# Shaping a nanobody against a Bacillaceae tRNA methyltransferase

The target is a tRNA methyltransferase from Bacillaceae, possibly a single domain of it.

Target sequence: MKLFETIINMKLNRITTSELLSFSRQQGITLSNTEADHIVALLKGKSVNIFEQTERAKLLVQIEKIIGSERAKHIEQLFYSLTGN

Starting nanobody, numbered sequentially rather than by an antibody scheme: DVQLVESGGGLVQAGGSLRLSCAASGFDSDDSVMYWGRQAPGKGREWVSGIYWKNRLTAYASSVKGRFTISRDNAKNTLYLQMNNLKPEDTALYYCVKRELSGLSAILGPNGLDYWGQGTQVTVSS

Predicted structure:
Amino acid sequence: MKLFETIINMKLNRITTSELLSFSRQQGITLSNTEADHIVALLKGKSVNIFEQTERAKLLVQIEKIIGSERAKHIEQLFYSLTGN
Amino acid sequence: DVQLVESGGGLVQAGGSLRLSCAASGFDSDDSVMYWGRQAPGKGREWVSGIYWKNRLTAYASSVKGRFTISRDNAKNTLYLQMNNLKPEDTALYYCVKRELSGLSAILGPNGLDYWGQGTQVTVSS
């Protein structure tokens, strides 16, 4: 079903730093304000389709550069949960 | 709490039309999806059509596209399904669902924030 994927991509395209910080806390992932700002810059206004494998992989590489591989692996697991893998 | 009550089902001949309603009540946000599902006897549930309440973005299953139209009346907090050119294979219990999408966590978690109606029967005869 494409409706739910479209809505998720729309929410990520408009994401704020406070929303990302709130989400990461709920997932047990600690982000500094600076780290969250940098991740938001990768998403906000970029129209990323996280359900497309190539776009998702590029995003994850960039996220890893900001927060390191340990926390990036947790985020990768969340993406797999969303995509049904 | 949100409560969903479907109406408008019945018996109709093939080629006919019906309009289903789902009245929603209780505290509610527009950051939600409402959708219709259906279940025929002895079959699994099938997603039919949904609408994102905030901006009216819609989607349809391929089996109903072009024949069914989803819509809403925001003032009455009511979801509609206009079903045209009905076929015997459309025979099912039709139910509405409301999924809350407030916050990013609500759309990612396995714990559904879904509210379910009890359904209304649609029977299409030859």
């Amino acid at each position: 079903m494409k409706l739910f994927e479209t809505i998720i991509n729309m929410k990520l395209n408009r994401i704020t730093t406070s929303e990302l910080l709130s989400f990461s806390r709920q997932q047990g992932i600690t982000l500094s304000n600076t780290e969250a700002d940098h991740i938001v810059a990768l998403l906000k206004g970029k129209s990323v389709n996280i359900f497309e494998q190539t776009e998702r992989a590029k995003l994850l590489v960039q996220i890893e550069k900001i927060i390191g591989s340990e926390r990036a692996k947790h985020i990768e697991q969340l993406f797999y949960s969303l995509t049904g893998n | 709490d949100v409560q969903l009550v479907e109406s408008g089902g019945g018996l109709v001949q093939a080629g006919g039309s019906l309009r289903l309603s789902c009245a929603a009540s209780g505290f509610d946000s527009d950051d939600s999806v409402m959708y219709w599902g259906r279940q025929a006897p002895g079959k699994g549930r099938e997603w039919v059509s949904g609408i994102y309440w905030k901006n009216r973005l819609t989607a349809y299953a391929s089996s109903v596209k072009g024949r069914f139209t989803i819509s809403r009346d925001n003032a009455k907090n009511t979801l509609y399904l206009q079903m045209n050119n009905l076929k015997p294979e459309d025979t099912a219990l039709y139910y509405c669902v409301k999924r809350e999408l407030s916050g990013l966590s609500a759309i990612l978690g396995p714990n559904g924030l879904d509210y379910w109606g009890q359904g209304t029967q649609v029977t299409v005869s030859s």

All structures and effects on binding here come from a computer model's assessment of the interface, not from measurement.

## The binder's loops and the target's helices

What happens when the binder takes Arg99Thr/Leu108Phe, both in CDR3?

Result: The design is predicted to bind worse. In the parent sequence, Arg99 rests against target Phe4 and Leu108 against target Phe23. Threonine may be too short to replace arginine along an aromatic ring, but the model cannot place this design reliably, and either swap could be responsible.

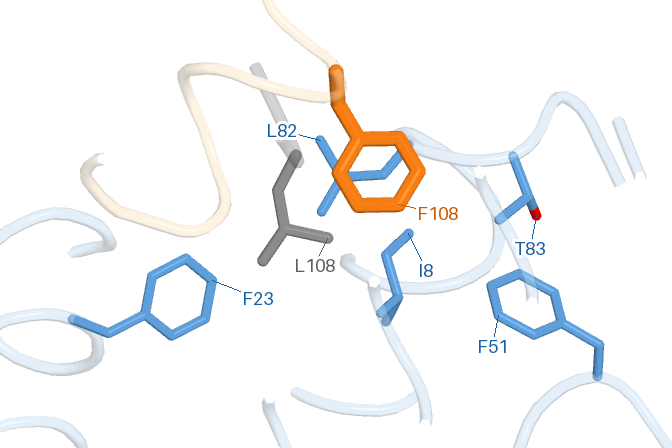
Leu108Phe, with the old side chain in gray, the new one in orange, and target residues including Ile8, Phe23 and Leu82 in blue. Throughout, dashed lines are the polar contacts of just the one model drawn; only those that persist from model to model count as bonds in the text.

How does Asp31Leu/Gly50Asn/Ile107Arg fare, with a swap in each CDR?

Result: Computed binding goes down sharply. The parent's Asp31 forms a salt bridge with target Lys11, Gly50 grazes target Leu3, and Ile107 meets target Ile8. The new arrangement is uncertain, but leucine cannot keep the salt bridge, and arginine brings charge to a nonpolar contact, so both are plausible costs.

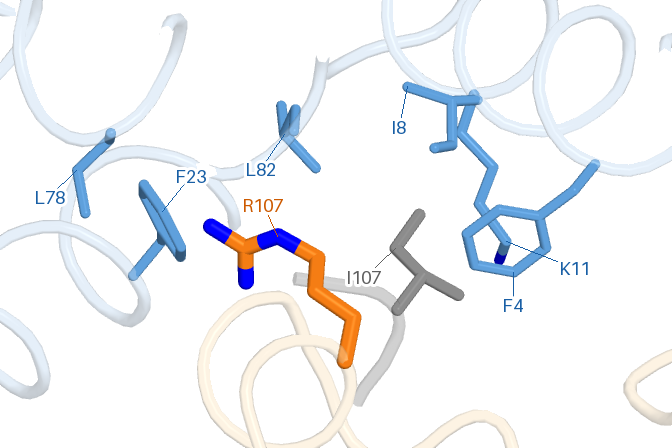
Ile107Arg laid onto the parent's pose, with target Phe4, Ile8, Lys11 and Phe23.

Suppose the binder gains two positive side chains through Gly50Lys/Leu101Arg?

Result: The calculation strongly disfavors the pair. Leu101 ordinarily lies against target Phe4 and Ile7 and makes a backbone hydrogen bond to target Lys11, while Gly50 sits near target Leu3. No dependable pose emerges, though long, charged side chains seem a poor match for such greasy neighbours.

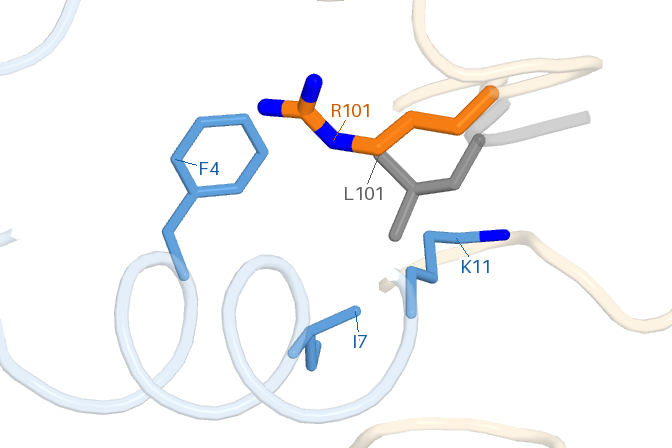
Leu101Arg overlaid on the parent's pose beside target Phe4, Ile7 and Lys11.

What does Leu108Phe/Pro110Leu/Leu113Lys do to the binder?

Result: Computed binding is about unchanged, and the swaps are not kept. Phe108 trades target Phe23 for target Ile8 and Leu82, Leu110 makes a new contact with that same Leu82, and binder Ser105 picks up target Phe23. Position 113 has no steady partner before or after. The contacts do not explain why the added packing brings no gain.

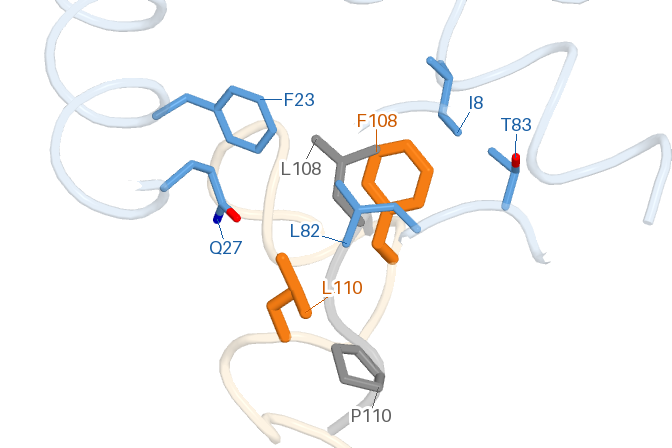
Leu108Phe/Pro110Leu among target Ile8, Phe23, Gln27 and Leu82.

Where does Tyr52Leu/Asn55Thr/Leu104Ile take the design?

Result: It is predicted to bind far worse. In the parent, Tyr52 covers target Ile7, Asn55 brushes target Met10, and Leu104 leans on target Phe23. Losing the aromatic ring or moving a side-chain branch could spoil the fit, but without a trustworthy structure these remain guesses.

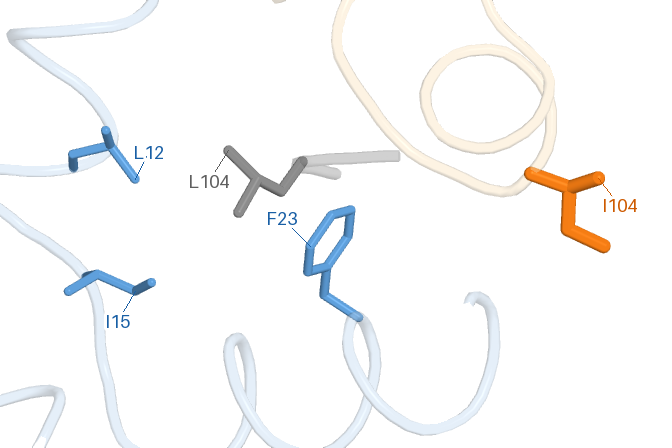
Leu104Ile placed on the parent's pose, with target Leu12, Ile15 and Phe23.

And Leu101Val/Leu108Phe, which shrinks one CDR3 side chain and enlarges another?

Result: Computed binding goes up, and this design becomes the parent sequence. Val101 keeps leucine's contacts with target Phe4 and Ile7 and the backbone hydrogen bond to target Lys11. Phe108 holds target Phe23 while also reaching target Ile8 and Leu82. Binder Tyr52 gains a hydrogen bond to target Lys11, and Ser105 a backbone one to target Gln26. A ring spanning these hydrophobic residues is an appealing explanation, but Leu108Phe brings no gain in its earlier combinations, so its companions seem to matter.

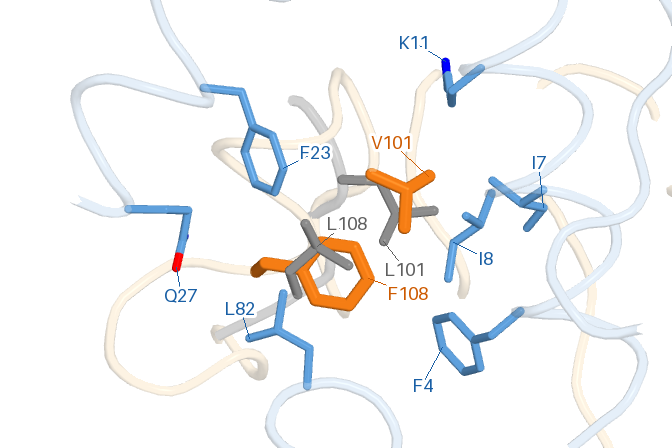
Leu101Val/Leu108Phe with target Phe4, Ile7, Ile8, Lys11, Phe23 and Leu82.

## CDR1, CDR2 and the surface around target Leu3

What follows from adding Leu57Ile/Ala106Ser to this parent?

Result: The calculation disfavors it. Ile57 keeps target Leu3 but exchanges target Thr6 for Met10, and position 106 still has no steady partner. Binder Trp47 and Ile107 gain contacts, yet Val101 loses target Phe4 and Tyr52 loses its hydrogen bond. The losses may outweigh the gains.

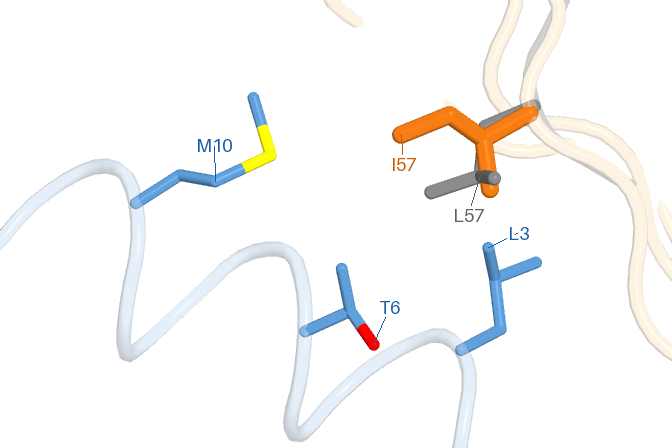
Leu57Ile beside target Leu3, Thr6 and Met10.

How does the binder respond to Asp31Tyr/Leu57Val?

Result: Predicted binding falls steeply. Tyrosine lacks the charge that pairs Asp31 with target Lys11, and valine has less reach than the leucine lying across target Leu3 and Thr6. Either could matter, since the model settles on no convincing arrangement.

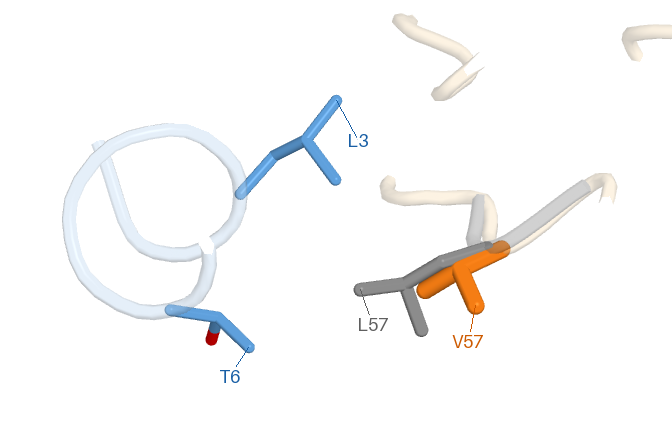
Leu57Val superimposed on the parent's pose near target Leu3 and Thr6.

What about two tryptophans in CDR2, Ile51Trp/Asn55Trp?

Result: This design is heavily disfavored by the calculation. Trp55 lies against target Met10 and Arg14, where asparagine only skims Met10, while position 51 still hardly reaches target Leu3. Meanwhile, binder Val101 loses target Ile7, and the hydrogen bonds from Tyr52 and Ser105 disappear. The extra bulk may buy local contact at the expense of the wider fit.

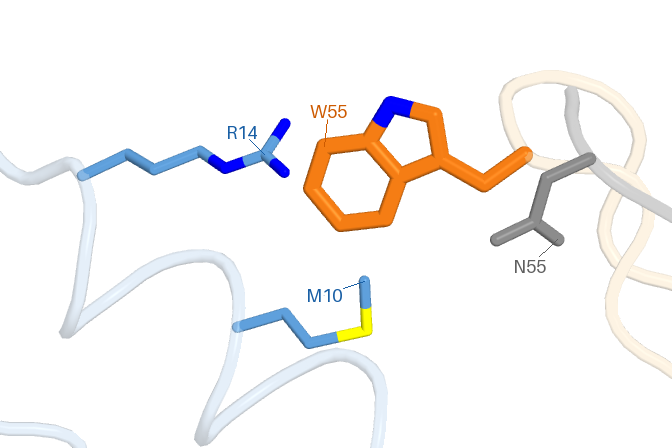
Asn55Trp with target Met10 and Arg14.

Which way does Ala59Val/Arg99Trp move computed binding?

Result: It goes down a long way. The parent's Ala59 sits against target Leu3, and its Arg99 against target Phe4. Both replacements are bulkier and might crowd these adjacent residues, although the pose is too uncertain to show it.

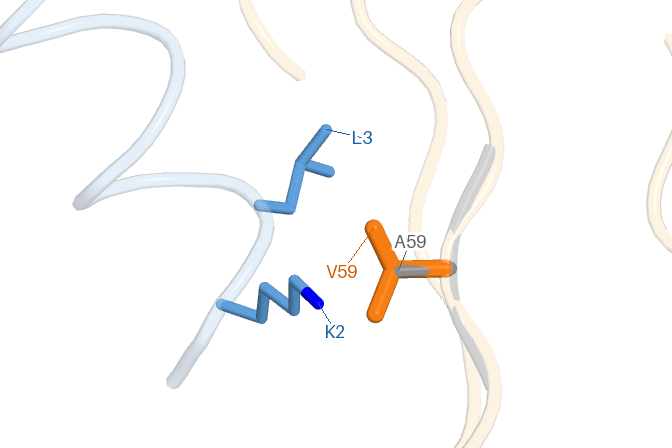
Ala59Val laid onto the parent's pose next to target Lys2 and Leu3.

What comes of Tyr35Ile/Ser102Glu, in CDR1 and CDR3?

Result: The design is predicted to bind worse. Tyr35 packs against target Phe4, which isoleucine scarcely reaches. Ser102 lightly touches target Lys11, but glutamate finds no steady partner despite its complementary charge. The binder's Tyr52 and Ser105 hydrogen bonds also go, as does Val101's contact with target Ile7. Lost aromatic packing is one likely contributor.

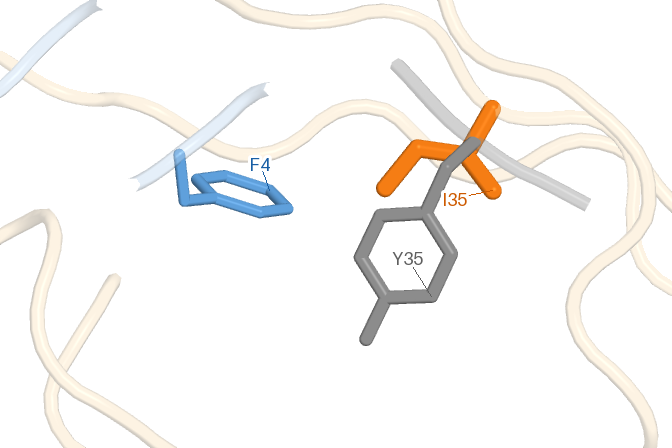
Tyr35Ile beside target Phe4.

## CDR3 along target Lys11, Phe23 and Leu82

How does Asp28Thr/Ile107Ala/Pro110Ile compare with the parent sequence?

Result: It is favored by the calculation, and all three swaps join the parent sequence. Ala107 touches target Lys11, whereas isoleucine touches target Ile8. Ile110 reaches target Leu82, where proline has no lasting contact, and position 28 remains without a partner. Binder Tyr52 loses its hydrogen bond, while Ser105 replaces its backbone bond to target Gln26 with another hydrogen bond to that residue. Added hydrophobic cover on target Leu82 may help, but no swap can be credited alone.

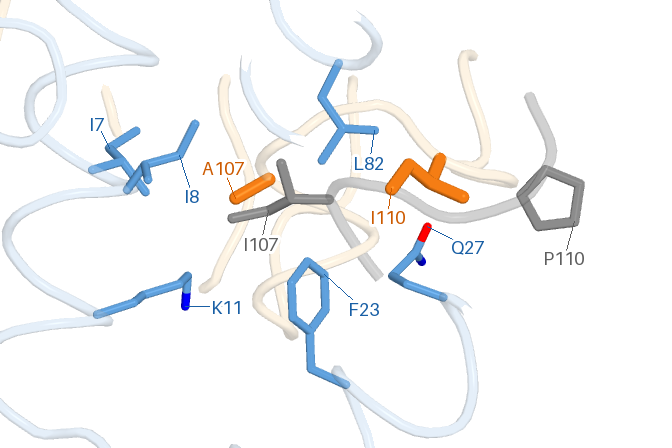
Ile107Ala/Pro110Ile with target Ile8, Lys11, Phe23 and Leu82.

What if two CDR3 serines change, as in Ser102Thr/Ser105Gly?

Result: The calculation has no real preference, so the parent stays. Gly105 gives up the hydrogen bond to target Gln26 and most of the contact with target Phe23, and Thr102 loses serine's faint touch on target Lys11. New packing of binder Val101 on target Lys11 and Ala107 on target Ile8 may compensate.

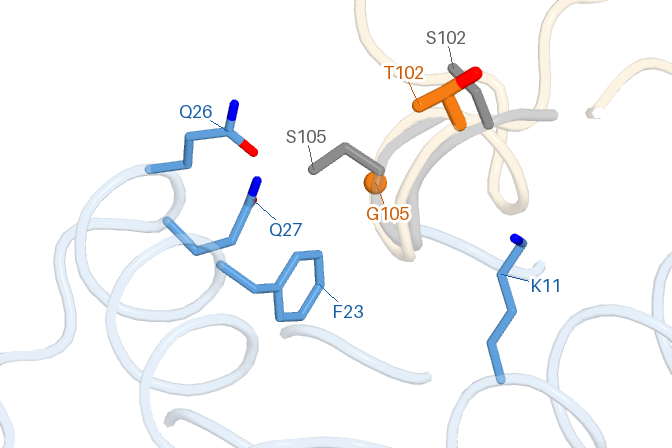
Ser102Thr/Ser105Gly with target Lys11, Phe23, Gln26 and Gln27.

## Target Phe4 and its neighbours

What does Arg99Val/Ser102Thr do?

Result: Computed binding drops greatly. The parent's Arg99 lies against target Phe4, and the variant cannot be positioned with confidence. Because Ser102Thr is tolerated in the preceding design, suspicion falls on Arg99Val, whose short, branched side chain probably cannot reproduce arginine's fit.

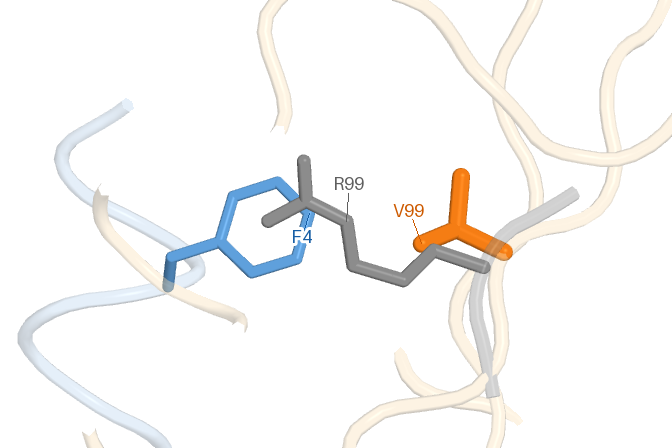
Arg99Val beside target Phe4.

How do the aliphatic swaps Val33Leu/Tyr52Ile turn out?

Result: The pair is predicted to bind much worse. Position 33 keeps target Leu3 but moves from target Phe4 to Ile7, while position 52 keeps target Ile7 and adds Leu3. Binder Val101 also loses target Phe4. This suggests that extra packing nearby does not make up for uncovering that ring, though the missing tyrosine may matter too.

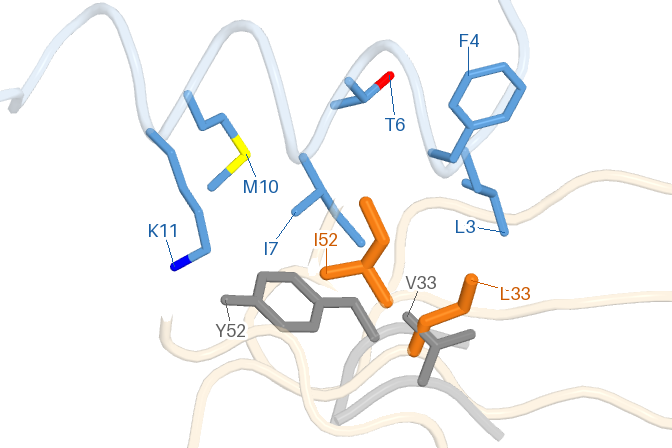
Val33Leu/Tyr52Ile among target Leu3, Phe4, Ile7 and Met10.

What is the verdict on Arg56Gly/Thr58Ile/Arg99Val?

Result: The calculation disfavors it by a wide margin. Neither Arg56 nor Thr58 steadily contacts the target in the parent, whereas Arg99 meets target Phe4. As in the other Arg99Val design, no reliable pose appears. That points again to position 99, without excluding an effect on the shape of CDR2.

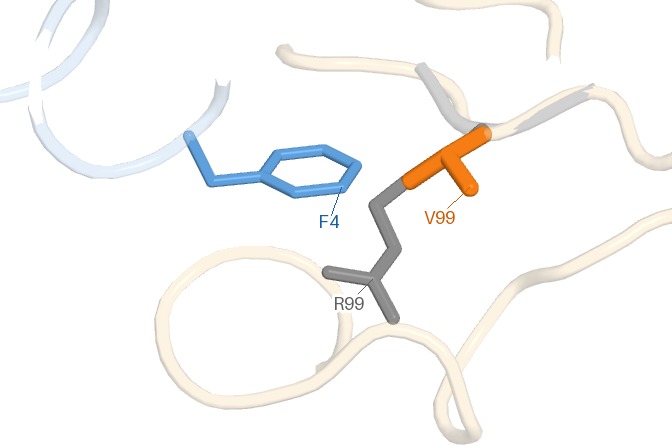
Arg99Val overlaid on the parent's pose, with target Phe4.

Suppose the swaps are Arg99Thr/Ile110Leu/Asn111Asp?

Result: Computed binding goes down. Thr99 still meets target Phe4, Leu110 still meets target Leu82, and position 111 has no stable partner either way. The contacts leave the decline unexplained, although it fits the pattern of designs that replace Arg99.

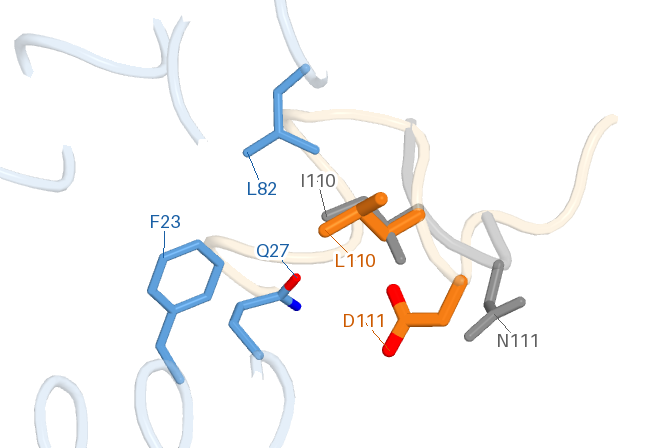
Ile110Leu/Asn111Asp with target Phe23, Gln27 and Leu82.

Where does Ala107Val/Leu113Tyr leave the binder?

Result: It is predicted to bind worse than its parent. Val107 contacts target Ile7 and Ile8 in place of Lys11, position 113 stays without a steady contact, and binder Val101 loses target Phe4. A larger residue at 107 may nudge the loop, but its effect is not separated from the tyrosine's.

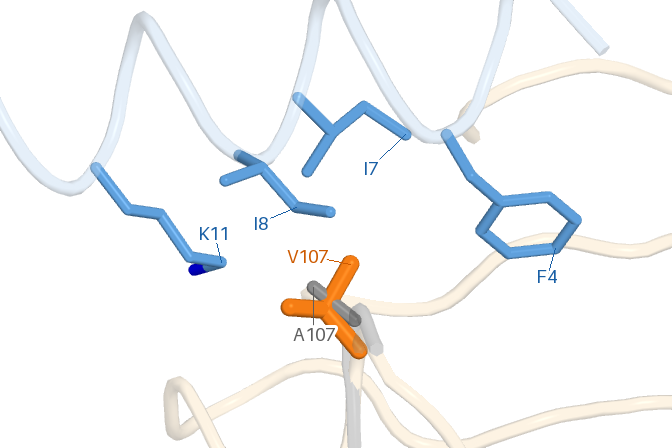
Ala107Val among target Phe4, Ile7, Ile8 and Lys11.

## The interface as a whole

The best design carries Asp28Thr/Leu101Val/Ile107Ala/Leu108Phe/Pro110Ile. It is predicted to bind far better than the starting nanobody, with moderate confidence in the modelled interface.

Final sequence: DVQLVESGGGLVQAGGSLRLSCAASGFTSDDSVMYWGRQAPGKGREWVSGIYWKNRLTAYASSVKGRFTISRDNAKNTLYLQMNNLKPEDTALYYCVKREVSGLSAAFGINGLDYWGQGTQVTVSS

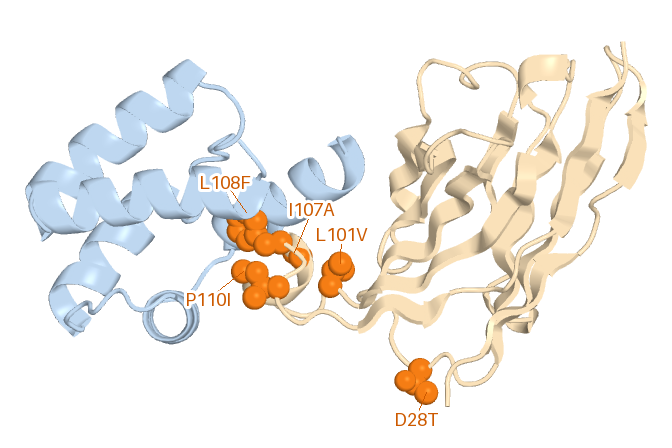
The final complex, with the target in pale blue, the binder in pale orange, and side chains that differ from the start as orange spheres.

The predictions favor a binder that covers two hydrophobic patches. Target Leu3, Phe4 and Ile7 are met by aliphatic residues at binder positions 33, 57, 59 and 101, tyrosines at 35 and 52, and arginine at 99. Target Ile8, Phe23 and Leu82 are met by binder Leu104, an aromatic ring at 108 and isoleucine at 110, with a small alanine at 107.

Among polar contacts, the favored designs keep Asp31's salt bridge and Val101's backbone hydrogen bond, both to target Lys11. The bond from binder Ser105 to target Gln26 appears dispensable. Binder Lys54 sits near the like charge of target Arg14, a possible repulsion that goes untested.

The calculation disfavors designs that replace the binder's Arg99, Asp31, Leu57, Tyr35 or Tyr52, put positive charge at 101 or 107, or add bulk at 50, 51, 55 or 59. Since the swaps always come in groups, these warnings apply most firmly to the combinations tried. Overall, the predictions favor extending CDR3's hydrophobic reach toward target Leu82 while keeping target Phe4 covered.